The target is the acyl carrier protein from Rhodococcus.

Target sequence: MQTLNAQDVVRVRTVLEKFGKLPVPVESIDEAADLYDSGLTSHASVNVMIALEDEFDVEFPDTMLQKSTFGSINAIAAAIAQLTD

Starting nanobody, numbered sequentially along the chain: QLQLVESGGGLVQAGGSMRLSCAASGTLTILLYGWHRQAPGKQRELVAKIADDLTSYDDSVKGRFTISRDNTKNTVYLQMNSLKVEDTAVYYCAAITDEGWGLDYWGQGTQVTVSS

Every structure and binding outcome here is a prediction from modeled complexes, not a measurement.

The first round makes Ser56Arg in the binder's CDR2, and predicted affinity rises. Serine only grazes the target's Ile50 and Glu53. Arginine lies against both of them and Asp54, forms salt bridges with the two acids, and hydrogen-bonds to the backbone of target Val58. A long, positive side chain appears to suit this acidic stretch of helix, and the variant becomes the incumbent, the design on which further mutations are made.

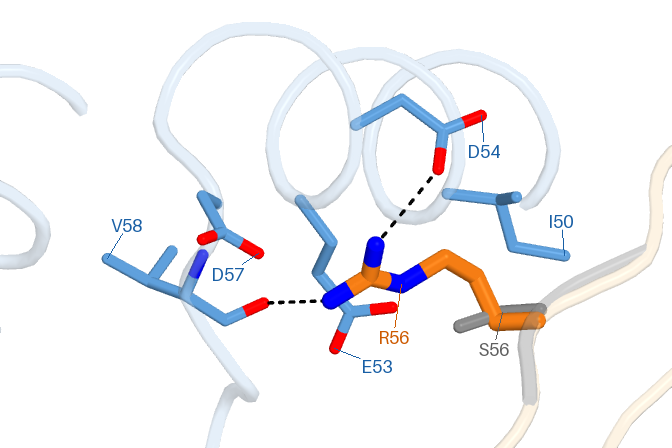
Ser56Arg beside target Ile50, Glu53, Asp54, Asp57 and Val58, with the old side chain gray, the new one orange and target residues blue. Dashes in these pictures mark polar contacts in a single prediction; the description keeps to bonds found in a majority of the models.

Round two combines Ala51Gln/Arg56Lys/Trp101Ser across CDR2 and CDR3, and the calculation strongly disfavors it. The model cannot place this variant reliably, so there are no new contacts to read. In the incumbent, Trp101 hydrogen-bonds to target Ser45 and covers a patch including Val46, Met49, Leu65 and Phe70. A small, polar serine would probably leave that greasy surface uncovered, though the other two mutations may share the blame.

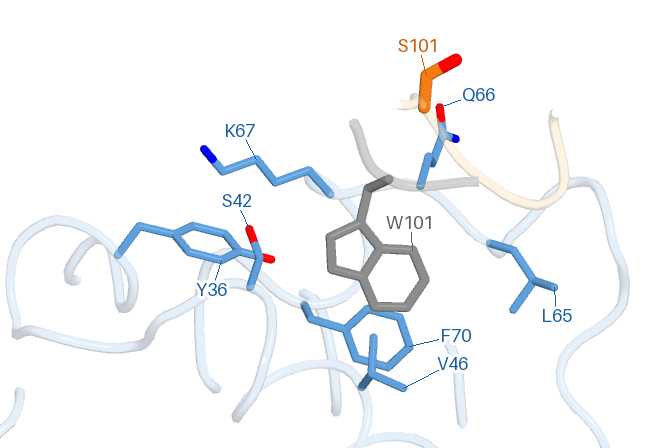
Trp101Ser laid onto the earlier design's pose, near target Val46, Leu65, Gln66 and Phe70.

Trp101Leu, tried alone in CDR3, is predicted to boost binding. Leucine gives up the hydrogen bond and much of tryptophan's reach, keeping only target Gln66 and Phe70. Elsewhere, binder Asp58 no longer sits close to target Glu59. Relief of that repulsion may help, but the contacts at position 101 do not themselves explain the gain. Leu101 is carried forward.

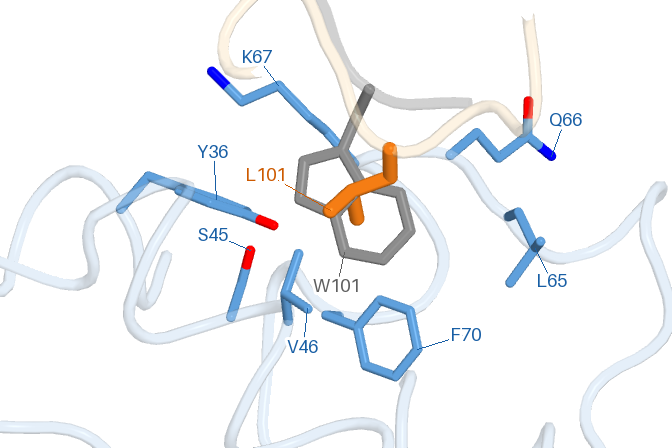
Trp101Leu among target Ser45, Val46, Leu65, Gln66 and Phe70.

With Lys49Glu in CDR2, predicted affinity falls. Lysine forms a salt bridge with target Glu53, whereas glutamate puts a negative charge beside that same acid. The new side chain does touch target Ile50, but this apparently cannot pay for turning attraction into repulsion. Lys49 stays.

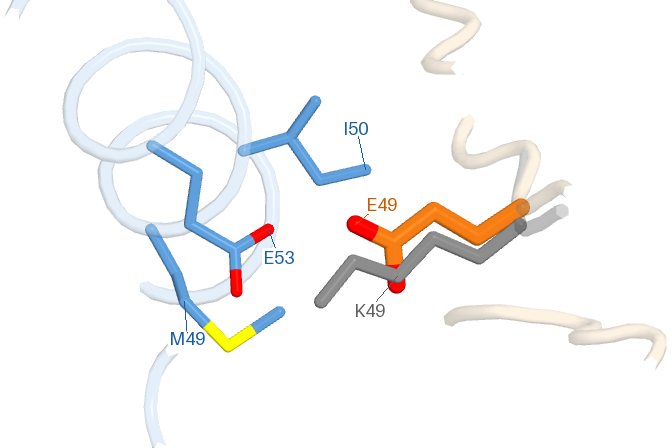
Lys49Glu next to target Met49, Ile50 and Glu53.

Another CDR2 mutation, Leu54Arg, makes the nanobody less likely to bind, by the model. Leucine rests against target Phe19, Asn47 and Ile50. Arginine keeps Phe19 and Ile50, trades Asn47 for Ala51, and adds a salt bridge to target Asp54. A new salt bridge is thus no guarantee of improvement, and this partly hydrophobic spot seems better served by leucine, which is retained.

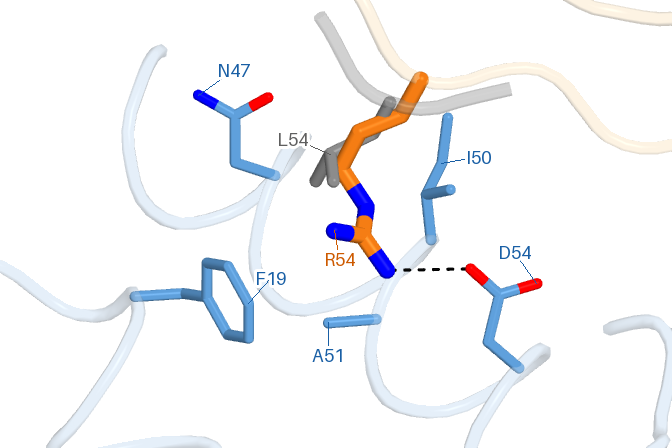
Leu54Arg with target Phe19, Asn47, Ile50, Ala51 and Asp54.

Round six changes all three CDRs with Leu31Tyr/Ala51Gln/Leu101Met, which is computed to be unfavorable. Tyr31 gains a hydrogen bond to target Ser42 but loses leucine's contact with Val46. Gln51 hydrogen-bonds to target His43 and Asn47, where alanine made little contact, and Met101 covers more of the Phe70 patch than leucine did. Meanwhile, binder Asp52 stops resting against target His43. Glutamine may be crowding its neighbors, but the contacts do not settle the cause, and the incumbent stands.

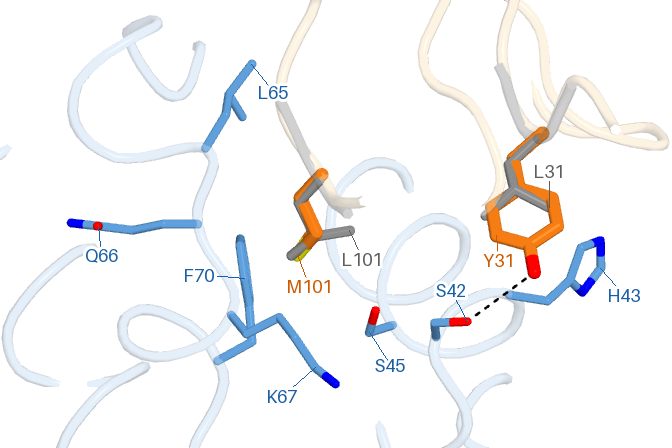
Leu101Met and Leu31Tyr near target Ser42, His43, Ser45, Gln66 and Phe70.

Next comes Ile30Val/Leu31Tyr/Leu101Ile, in CDR1 and CDR3, and the calculation favors it. Position 30 has no lasting contact before or after, and Tyr31 meets the same target residues as leucine: Ser42, His43 and Val46. Ile101 keeps target Gln66 and Phe70 while adding Ser45, Val46 and Leu65, so its branched shape may fit the patch better. Binder Arg56 regains its salt bridge to target Glu53, while binder Leu32 and Leu103 ease away from target Ile50 and Leu65, respectively. This round cannot divide the credit, and all three mutations enter the incumbent.

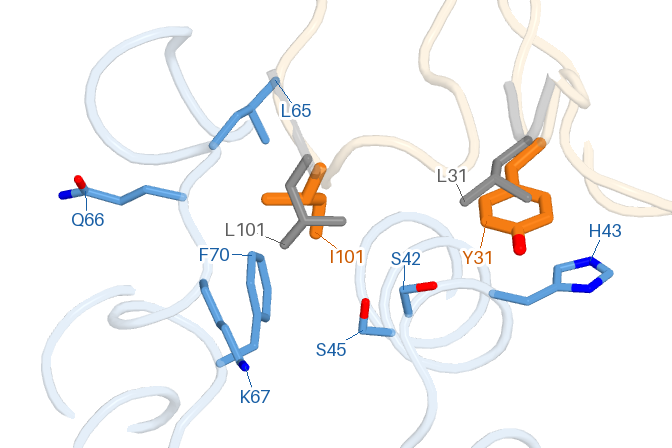
Leu101Ile and Leu31Tyr near target Ser42, His43, Ser45, Leu65 and Phe70.

Tyr31Met in CDR1 sends predicted affinity sharply down. Methionine still reaches target His43 and Val46 but loses Ser42. A flexible chain is probably a poor substitute for the flat, rigid ring that spans all three, so Tyr31 remains.

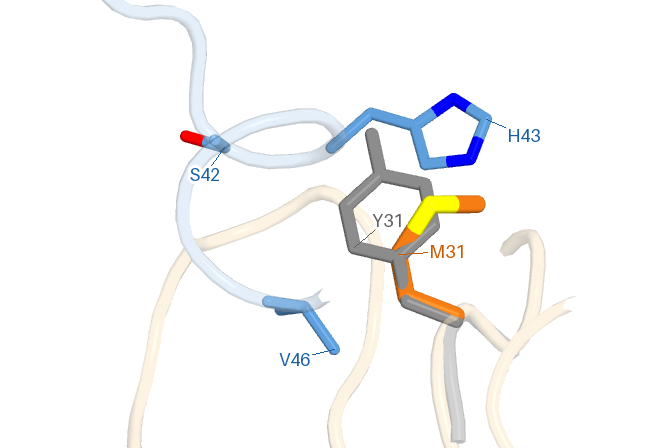
Tyr31Met against target Ser42, His43 and Val46.

Round nine makes Asp52Asn in CDR2, which is predicted to diminish binding greatly. Aspartate hydrogen-bonds to both His43 and Asn47 of the target, and asparagine keeps only the bond to Asn47. Binder Leu32 recovers its contact with target Ile50, without rescuing the design. Since aspartate and asparagine are nearly the same size, the likely cause is chemical: a charged carboxylate can be a stronger partner for histidine than a neutral amide.

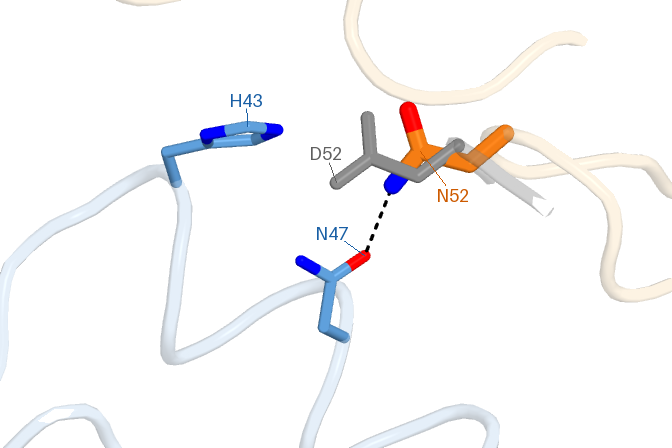
Asp52Asn facing target His43 and Asn47.

Tyr31Leu restores the starting residue in CDR1 and is disfavored by the calculation. Both side chains touch target Ser42, His43 and Val46. With leucine, binder Leu32 and Leu103 return to their earlier partners, while Ile101 loses target Val46. The reversal isolates a benefit of tyrosine in this background, perhaps through how its ring seats the neighboring loops, and the incumbent keeps it.

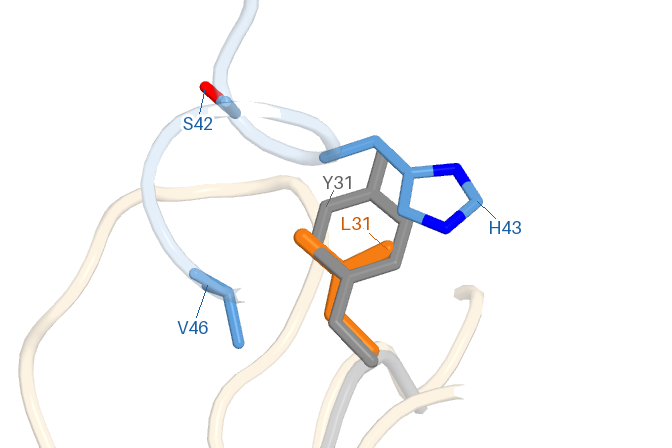
Tyr31Leu alongside target Ser42, His43 and Val46.

Ala51Gln/Ile96Trp/Ile101Asn, in CDR2 and CDR3, leaves the nanobody far less likely to bind, by the model. Gln51 hydrogen-bonds to target Asn47. Trp96, replacing a residue at the fringe of the interface, takes over much of the hydrophobic patch, and Asn101 is left with a backbone hydrogen bond to target Lys67. Other hydrogen bonds appear, but binder Asp52 loses its bond to target His43, Tyr31 loses target Val46, and binder Asp58 again approaches target Glu59. The new contacts seem to come at the expense of more useful ones, and none of the mutations is kept.

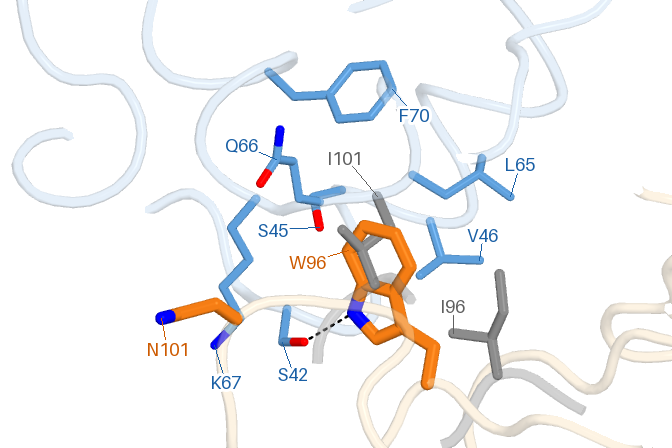
Ile96Trp and Ile101Asn among target Ser42, Val46, Leu65, Lys67 and Phe70.

In round twelve, Leu32Val in CDR1 is computed to be strongly unfavorable. Leucine touches target Val46, and valine touches both Val46 and Ile50, so the contacts do not explain the drop. Valine is shorter and branches closer to the backbone, which might alter the loop's shape. Leu32 stays.

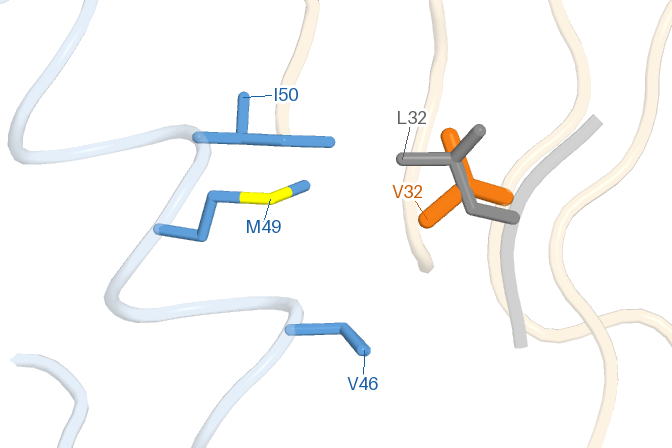
Leu32Val beside target Val46, Met49 and Ile50.

With Thr55Trp/Gly102Met/Leu103Lys, in CDR2 and CDR3, predicted affinity falls steeply. All three original residues only skim the target. Trp55 does no more, and Lys103 finds no stable partner. Met102 settles onto target Val46, Leu65 and Phe70, while binder Ile101 loses target Ser45, Val46 and Leu65. Methionine may be competing with its neighbor for one patch, and losing glycine may restrict the loop, though neither effect is isolated. The incumbent is unchanged.

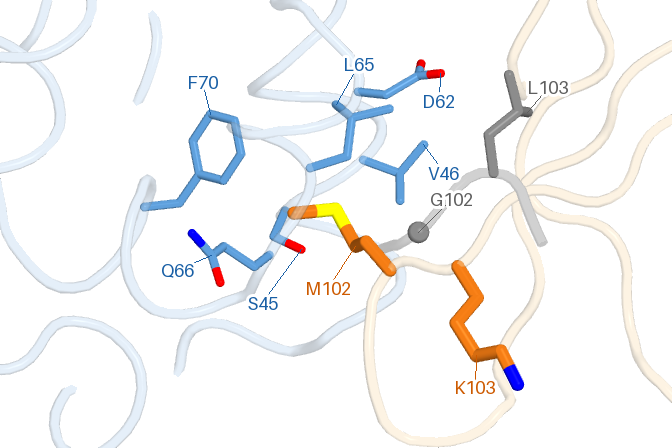
Gly102Met and Leu103Lys near target Val46, Asp62, Leu65 and Phe70.

Asp52Pro/Arg56Ser/Ile101Leu, in the same two loops, is heavily disfavored by the calculation. No dependable bound arrangement emerges, so any explanation rests on the old contacts. Proline cannot supply aspartate's hydrogen bonds to target His43 and Asn47, and serine cannot replace arginine's salt bridges to target Glu53, Asp54 and Asp57. These are likelier causes than Leu101, which an earlier incumbent carried.

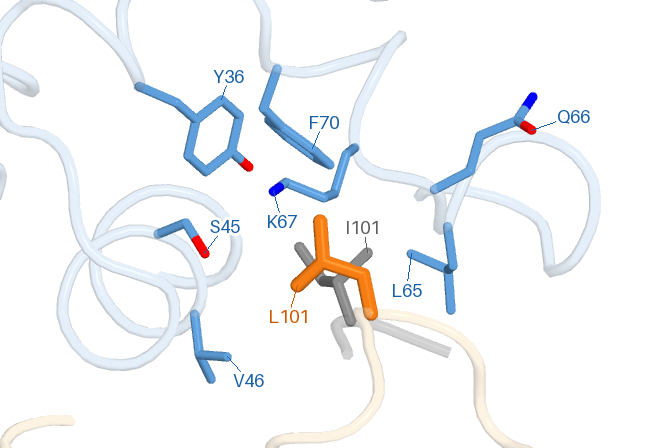
Ile101Leu with target Ser45, Val46, Leu65, Gln66 and Phe70.

Round fifteen tries Asp52Tyr/Arg56Phe/Ile101Lys at those same positions and is predicted to diminish binding severely. Again the model finds no convincing placement. The mutations remove both charged side chains from their polar partners and put a charge where isoleucine met hydrophobic surface. Any of these mismatches could contribute, and the variant is set aside.

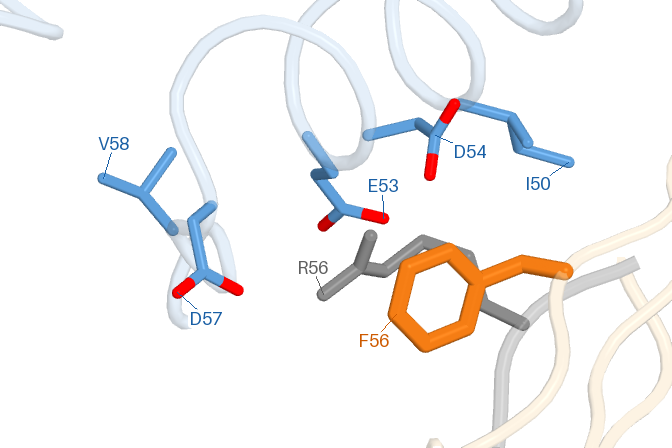
Arg56Phe near target Ile50, Glu53, Asp54 and Asp57.

Tyr31Lys in CDR1 brings a large fall in predicted affinity. Lysine still touches target His43 and Val46, and it hydrogen-bonds to both the side chain and backbone of Ser42. Across the interface, however, binder Arg56 loses its contact with target Ile50 and its salt bridge to Glu53. The new hydrogen bonds apparently cannot offset those losses and the removal of the ring.

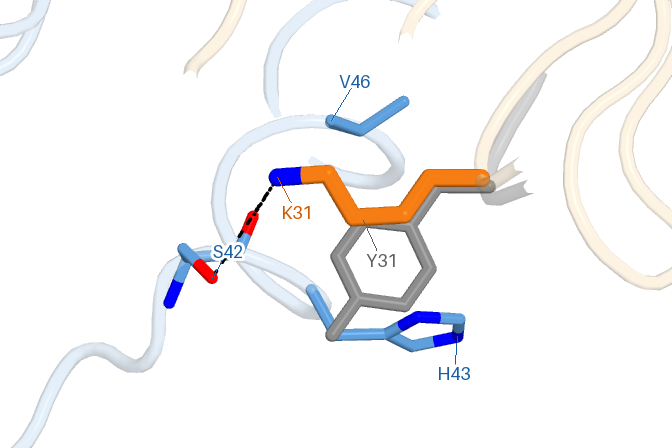
Tyr31Lys against target Ser42, His43 and Val46.

The best design overall is the incumbent from round seven, carrying Ile30Val/Leu31Tyr/Ser56Arg/Trp101Ile relative to the start. Its predicted affinity is far higher than the starting nanobody's, and its interface is modeled with confidence.

Its sequence: QLQLVESGGGLVQAGGSMRLSCAASGTLTVYLYGWHRQAPGKQRELVAKIADDLTRYDDSVKGRFTISRDNTKNTVYLQMNSLKVEDTAVYYCAAITDEGIGLDYWGQGTQVTVSS

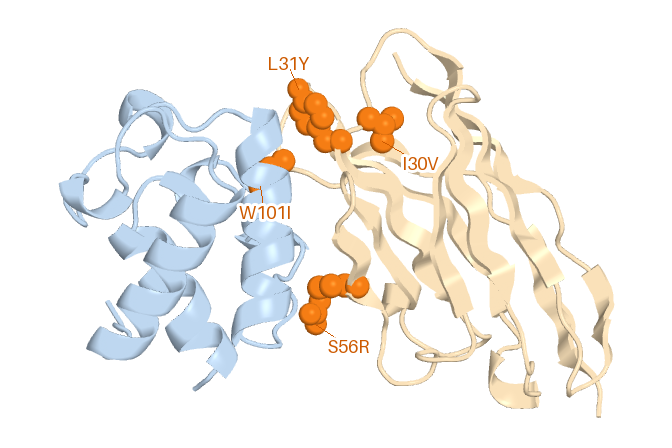
The whole final complex, with the target pale blue, the binder pale orange and the side chains that differ from the start as orange spheres.

Against this target, the predictions favor positive side chains facing the acidic stretch: binder Lys49 at target Glu53, and Arg56 across Glu53, Asp54 and Asp57. Around target His43, they favor an aromatic tyrosine at binder position 31 and an aspartate at 52 that also reaches target Asn47. Hydrophobic surfaces call for leucine at binder positions 32 and 54, over target Val46 and Phe19/Ile50 respectively. At 101, by target Phe70, a medium-sized aliphatic residue is preferred: leucine outperforms tryptophan, and the best design has isoleucine, although its contribution is never separated from that of Val30.

The calculations disfavor an acid at binder position 49, arginine at 54, asparagine at 52, valine at 32, and leucine, methionine or lysine in place of Tyr31. Polar residues at 101, glutamine at 51 and added bulk at 96 or 102 also look best avoided, though that evidence comes only from combined mutations.